User: My target is a tetratricopeptide repeat-containing protein from Geodermatophilaceae.

Its sequence: MTHPFEIDLHSEFLQADLFLSMGQPIEAARVLQRVVAAEPRNEAALELLARSYFGSAQLGRAEETLLRLVELAPANGWARRALARTLERQSRTEEAVPHHRVADALGAD

My starting nanobody: QLQLVESGGGLVQAGGSMRLSCAASRNIDRLIMGWHRQAPGKQRELVAKIALSDTDYADSVKGRFTISRDNTKNTVYLQMNSLKVEDTAVYYCAALDGSENEAYWGQGTQVTVSS

Predicted starting complex, target first:
């Protein structure tokens, strides 16, 4: 029996992943906000949260989330490419260029 | 800023071995270092990278190639074993300084694997 205040973070992570696969990024973001609040350095949750914000056009929040992920995991090429693409969707293409160059060096698609 | 110079490329028979070196013009202790390759008519692809103690390899080279670094010599190596004709490419050294959002590339060294 779980403690009433305890969050089953693994189950919530899986639920968010399912919401994303069903094209429900707003619902995924709500769940992942709780996971990230409980585990602020959880890279997998930050990645899914960034995908959720990007997929729901919450581009400022996606950018903020990706900046945190890039700081935590500087070798993560996916995160750097996603940051560049998030900037491009905000019509900030010039700012995206150095992030694309870094993503290329990291081997990101 | 940072200069990277690859060496060690050349002609080798399939099944052979070769070691590439990448000399950096300054300390590489905190940099992410990597090797990329570009085969004729193909896009450049990551082969291997090393960050501190963590290494990562492309699936096509796992078990055959080994990336390593000697920080006292500011040098990164790529040991290539069991070479295949499809490993023929120009190999480029790359360095990432995440604190500056900067990536640096060498000019490349040709590796040609003959059957």
């Amino acid at each position: 029996m779980t403690h009433p205040f305890e969050i089953d973070l693994h189950s919530e992570f899986l639920q968010a992943d399912l919401f994303l696969s069903m094209g429900q990024p707003i619902e995924a973001a709500r769940v992942l906000q709780r996971v990230v609040a409980a585990e602020p350095r959880n890279e997998a949750a930050l990645e899914l949260l960034a995908r959720s914000y990007f997929g729901s056009a919450q581009l400022g929040r996606a950018e903020e989330t990706l900046l945190r992920l890039v700081e935590l995991a500087p070798a993560n090429g996916w995160a750097r490419r996603a940051l560049a693409r998030t900037l491009e969707r905000q019509s900030r293409t010039e700012e995206a260029v150095p992030h694309h160059r870094v993503a290329d060096a990291l081997g990101a698609d | 800023q940072l200069q990277l110079v690859e060496s060690g490329g050349g002609l080798v028979q399939a099944g052979g071995s070769m070691r590439l070196s990448c000399a950096a013009s300054r300390n590489i202790d905190r940099l992410i270092m990597g090797w990329h390759r570009q085969a004729p008519g193909k896009q450049r692809e990551l082969v291997a990278k090393i960050a501190l103690s963590d290494t990562d390899y492309a699936d096509s080279v796992k078990g055959r190639f080994t990336i390593s670094r000697d920080n006292t010599k500011n040098t990164v190596y790529l040991q290539m074993n069991s070479l295949k004709v499809e490993d023929t490419a120009v190999y480029y050294c790359a360095a990432l300084d995440g604190s500056e959002n900067e990536a640096y590339w060498g000019q490349g060294t040709q590796v040609t694997v003959s059957s």

Where does it sit?

Expert: On a largely helical patch that includes target Arg80, Val102, Ala105 and Leu106, with loop residues Pro74, Ala75 and Gly107. Every structure and effect here is computed, with no binding measurements behind it.

User: What does the first step, I32L+N101Y, do?

Expert: Computed binding goes down sharply. In the start, our template for now, CDR1 Ile32 rests against target Pro74, Ala75 and Leu106, while CDR3 Asn101 hydrogen-bonds to target Arg80. The variant has no reliable placement, and the two effects cannot be separated.

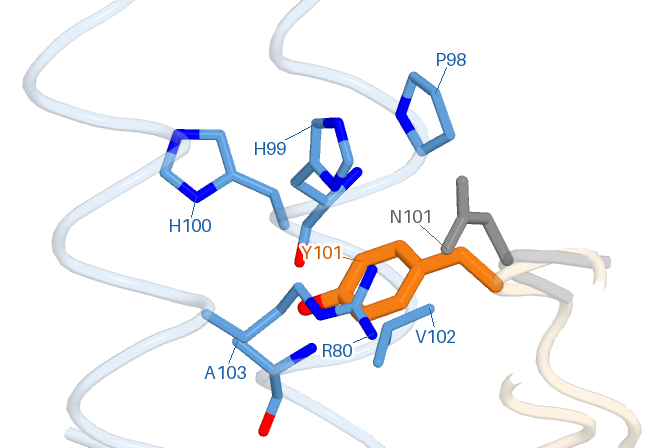
N101Y overlaid on the earlier pose near target Arg80, Pro98 and His99, with the old side chain gray, the new orange and target residues blue. In every panel, a dashed line is a polar contact in that particular model; a bond that most other predictions lack is treated as absent in the text.

User: And N101Q alone?

Expert: It brings computed binding far down. Glutamine keeps the amide but adds a carbon, which might spoil the geometry toward target Arg80, though the pose is too uncertain to tell.

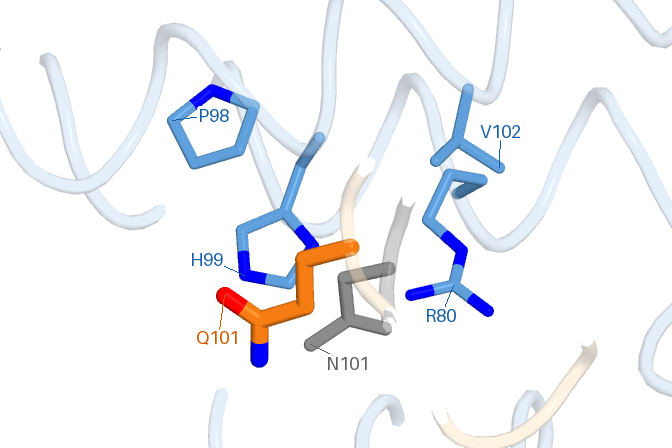
N101Q beside target Arg80, Pro98, His99 and Val102.

User: What about N101G?

Expert: Again computed binding drops steeply, with no dependable pose. Glycine has no side chain to offer target Arg80, a contact this template may rely on.

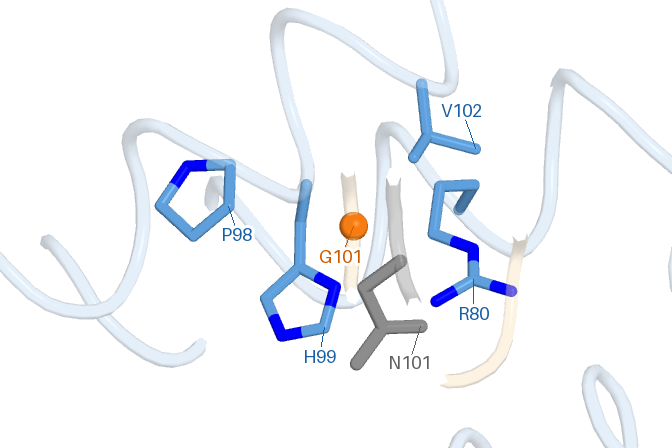
N101G with target Arg80, Pro98, His99 and Val102.

User: How does L96N+G98Y fare?

Expert: Computed binding falls a long way. In the template's CDR3, Leu96 lies against target Val102 and Leu106, and Gly98 grazes target Arg80. A polar amide may suit that greasy patch poorly, or tyrosine may crowd the loop, but the variant cannot be placed with confidence.

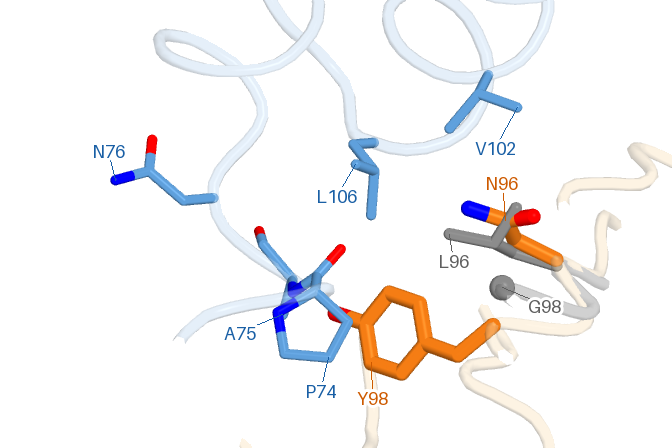
L96N+G98Y overlaid on the earlier pose near target Pro74, Val102 and Leu106.

User: R30N+G98A?

Expert: Computed binding goes up, and this becomes the template. Neither arginine nor asparagine at CDR1 position 30 keeps steady contact with the target. Binder Ala98 brushes target Pro74 as well as Arg80. Its methyl may add packing or steady the loop, though neither edit is tested alone.

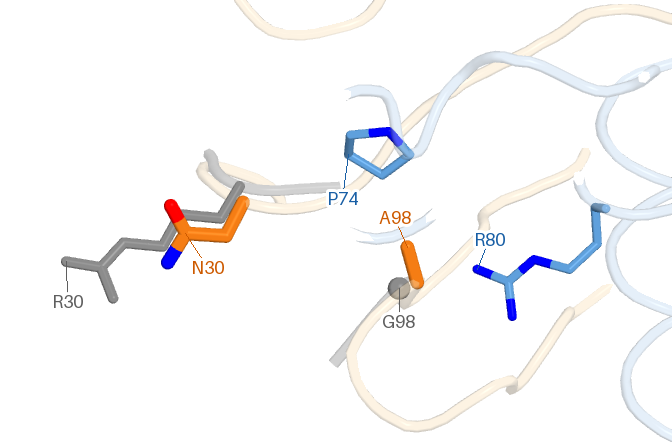
R30N+G98A with target Pro74 and Arg80.

User: What happens with L96V+N101G?

Expert: Computed binding rises, so both edits join the template. Binder Val96 meets target Ala105 and Leu106, where leucine met Val102 and Leu106. Binder Gly101 gives up the hydrogen bond to target Arg80 and skims Pro98 and Val102, while binder Ala98 settles onto target Pro74. Since N101G alone is harmful in the start, its effect seems to depend on the surrounding residues, perhaps through how CDR3 sits.

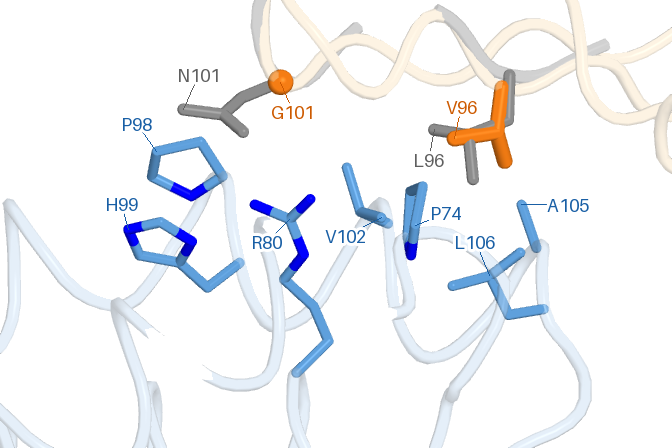
L96V+N101G among target Arg80, Val102, Ala105 and Leu106.

User: And I32L by itself?

Expert: This step sends computed binding far down. Binder Leu32 keeps target Ala75 and Leu106 but loses Pro74. Leucine and isoleucine are the same size, so branching close to the backbone probably matters here.

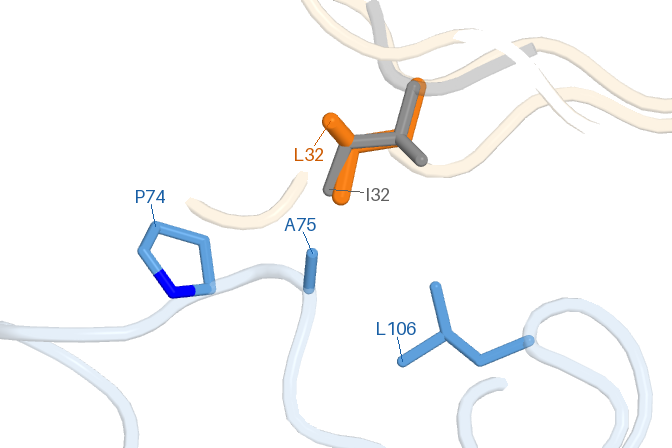
I32L beside target Pro74, Ala75 and Leu106.

User: What does A103M do?

Expert: Computed binding goes down heavily. CDR3 Ala103 lightly touches target Arg101, Val102 and Ala105. Methionine may be too long for that space, although there is no trustworthy pose to confirm it.

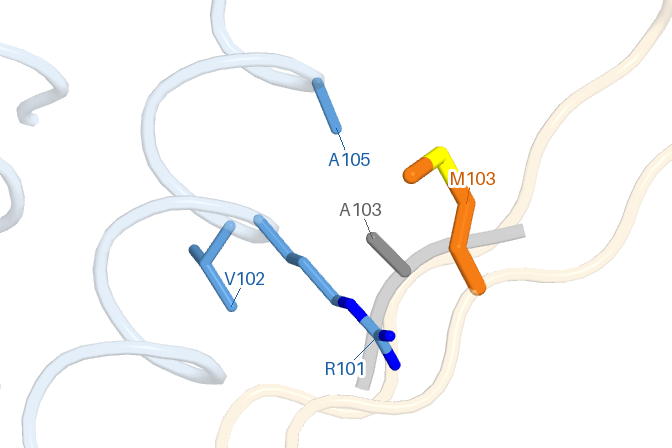
A103M near target Arg101, Val102 and Ala105.

User: K49D?

Expert: There is a large drop in computed binding. CDR2 Lys49 hydrogen-bonds to the backbone of target Ala75 and Leu106, whereas aspartate only just reaches Leu106. A short, negative side chain is probably a poor partner for backbone carbonyl oxygens.

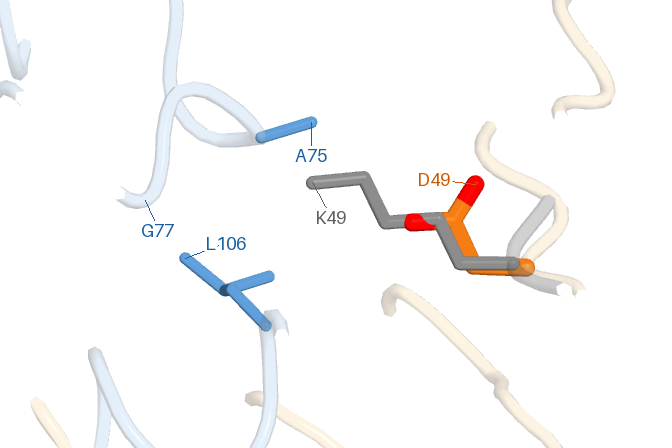
K49D with target Ala75, Gly77 and Leu106.

User: How about I32Y+G101R?

Expert: Computed binding falls sharply. The template's Ile32 fits against target Pro74, Ala75 and Leu106, and its Gly101 lies near target Pro98 and Val102. Both replacements add bulk, but the uncertain pose leaves the cause open.

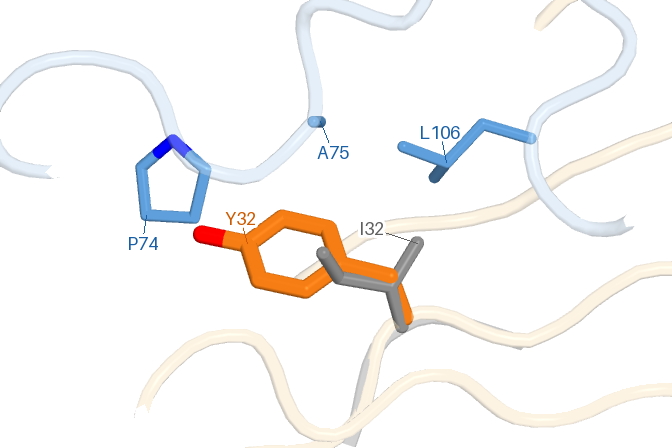
I32Y beside target Pro74, Ala75 and Leu106.

User: And A98P+E102M?

Expert: Computed binding is about unchanged, and the template stays. Proline at binder position 98 covers target Pro74 as alanine does, and binder Val96 gains target Val102. Binder position 102 hardly reaches target Val102 as either glutamate or methionine, suggesting a peripheral role.

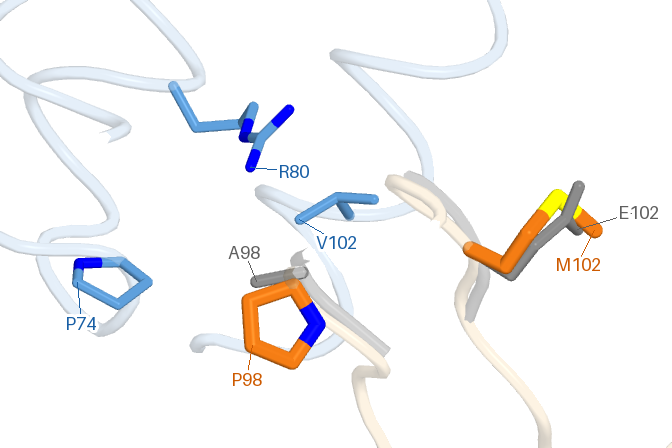
A98P+E102M with target Pro74, Arg80 and Val102.

User: What comes of I32M+A94M?

Expert: Computed binding goes down. Binder Met32 loses target Pro74. Binder Met94 presses on target Ala105, which alanine only grazed, but binder Val96 loses its own contact there. Either loss could contribute.

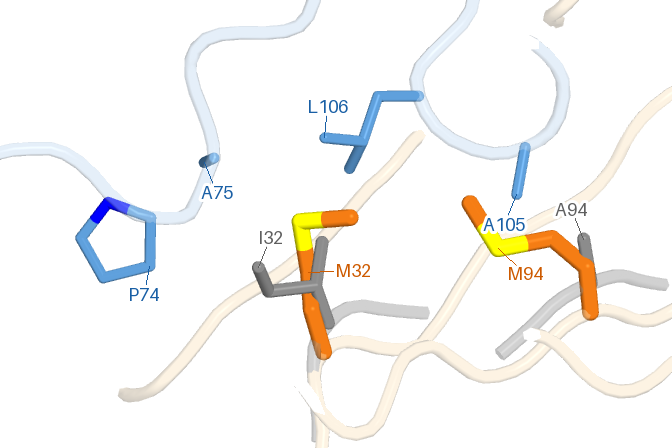
I32M+A94M near target Pro74, Ala75, Ala105 and Leu106.

User: I32F+A98Y?

Expert: The pair takes computed binding far down. Binder Phe32 shifts to target Ala105 and Leu106, while binder Tyr98 covers Pro74 and Ala75. New contacts appear elsewhere, including binder Trp105 on target Asp104, but binder Lys49 loses both backbone hydrogen bonds and Val96 leaves target Ala105. The rings seem to push the interface out of register.

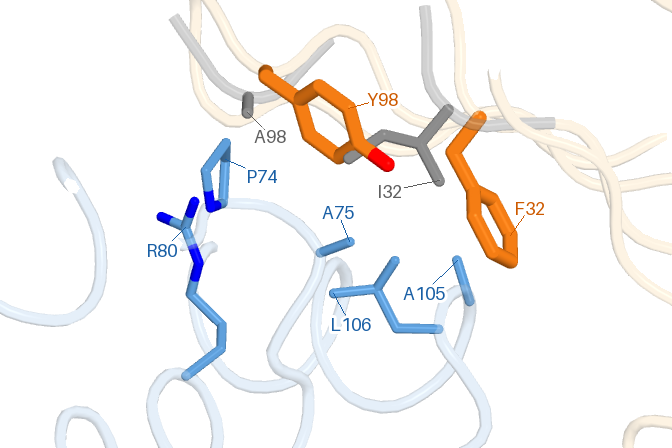
I32F+A98Y among target Pro74, Ala75, Ala105 and Leu106.

User: What about G101A?

Expert: Computed binding goes up, making this the template. Binder Ala101 lightly touches target Arg80 and His99 in addition to Pro98 and Val102, and binder Val96 adds target Val102. The methyl may restrain a flexible loop while taking little room.

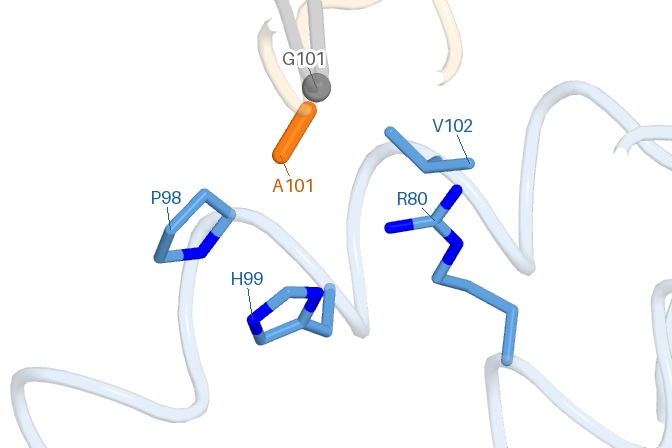
G101A beside target Arg80, Pro98, His99 and Val102.

User: How does I32V+K49Q compare?

Expert: Computed binding holds roughly level, so neither edit is kept. Binder Val32, branched like isoleucine, retains target Pro74, Ala75 and Leu106. Binder Gln49 loses lysine's hydrogen bonds and merely brushes target Ala75, Ala105 and Leu106. Unless valine compensates, those bonds look dispensable, and aspartate's penalty may owe more to its charge.

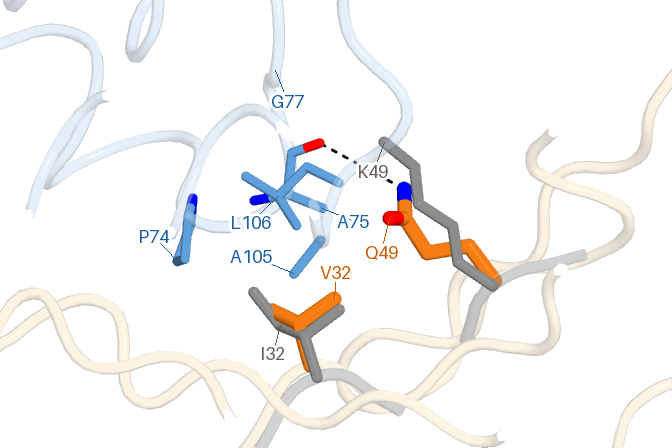
I32V+K49Q with target Pro74, Ala75, Ala105 and Leu106.

User: And A103I?

Expert: Computed binding goes down steeply. Binder Ala103 sits against target Val102, while isoleucine also reaches Arg101 and Ala105. Binder Val96 and Trp105 both lose target Ala105, so the added bulk appears to displace its neighbours.

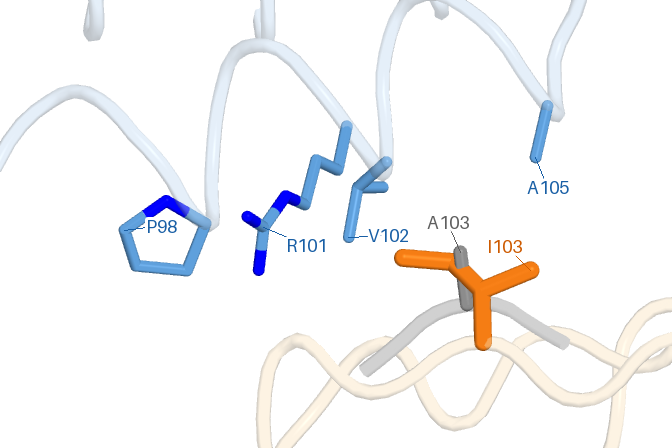
A103I near target Pro98, Arg101, Val102 and Ala105.

User: Which design ranks highest overall?

Expert: The one carrying R30N+L96V+G98A+N101A, with computed binding far above the start and a confidently predicted interface.

Its sequence: QLQLVESGGGLVQAGGSMRLSCAASRNIDNLIMGWHRQAPGKQRELVAKIALSDTDYADSVKGRFTISRDNTKNTVYLQMNSLKVEDTAVYYCAAVDASEAEAYWGQGTQVTVSS

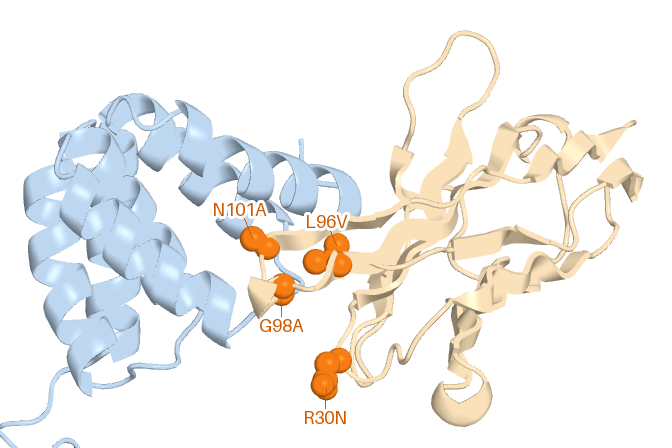
The whole final complex, target pale blue and binder pale orange, with side chains that differ from the start as orange spheres.

User: So what does this target want from a binder?

Expert: The predictions favor compact, nonpolar side chains around target Pro74, Val102, Ala105 and Leu106. Binder position 32 suits isoleucine, or apparently valine, spanning target Pro74, Ala75 and Leu106. In CDR3, Val96 covers target Val102, Ala105 and Leu106, while Ala98 rests on target Pro74 and hydrogen-bonds through its backbone to Arg80. Alanine is favored at binder position 103 and, in this setting, at 101.

The framework completes the interface: binder His36 and Trp105 contact target Ala105, His36 also bonding to its backbone, and binder Leu46 meets target Gly107. Binder Lys49 bonds to the target backbone too, though glutamine is tolerated alongside Val32.

On the binder, the predictions argue against aspartate at 49, bulk at 103 and replacements at 32 that lose target Pro74. Every variant with a long side chain at 101 also ranks poorly.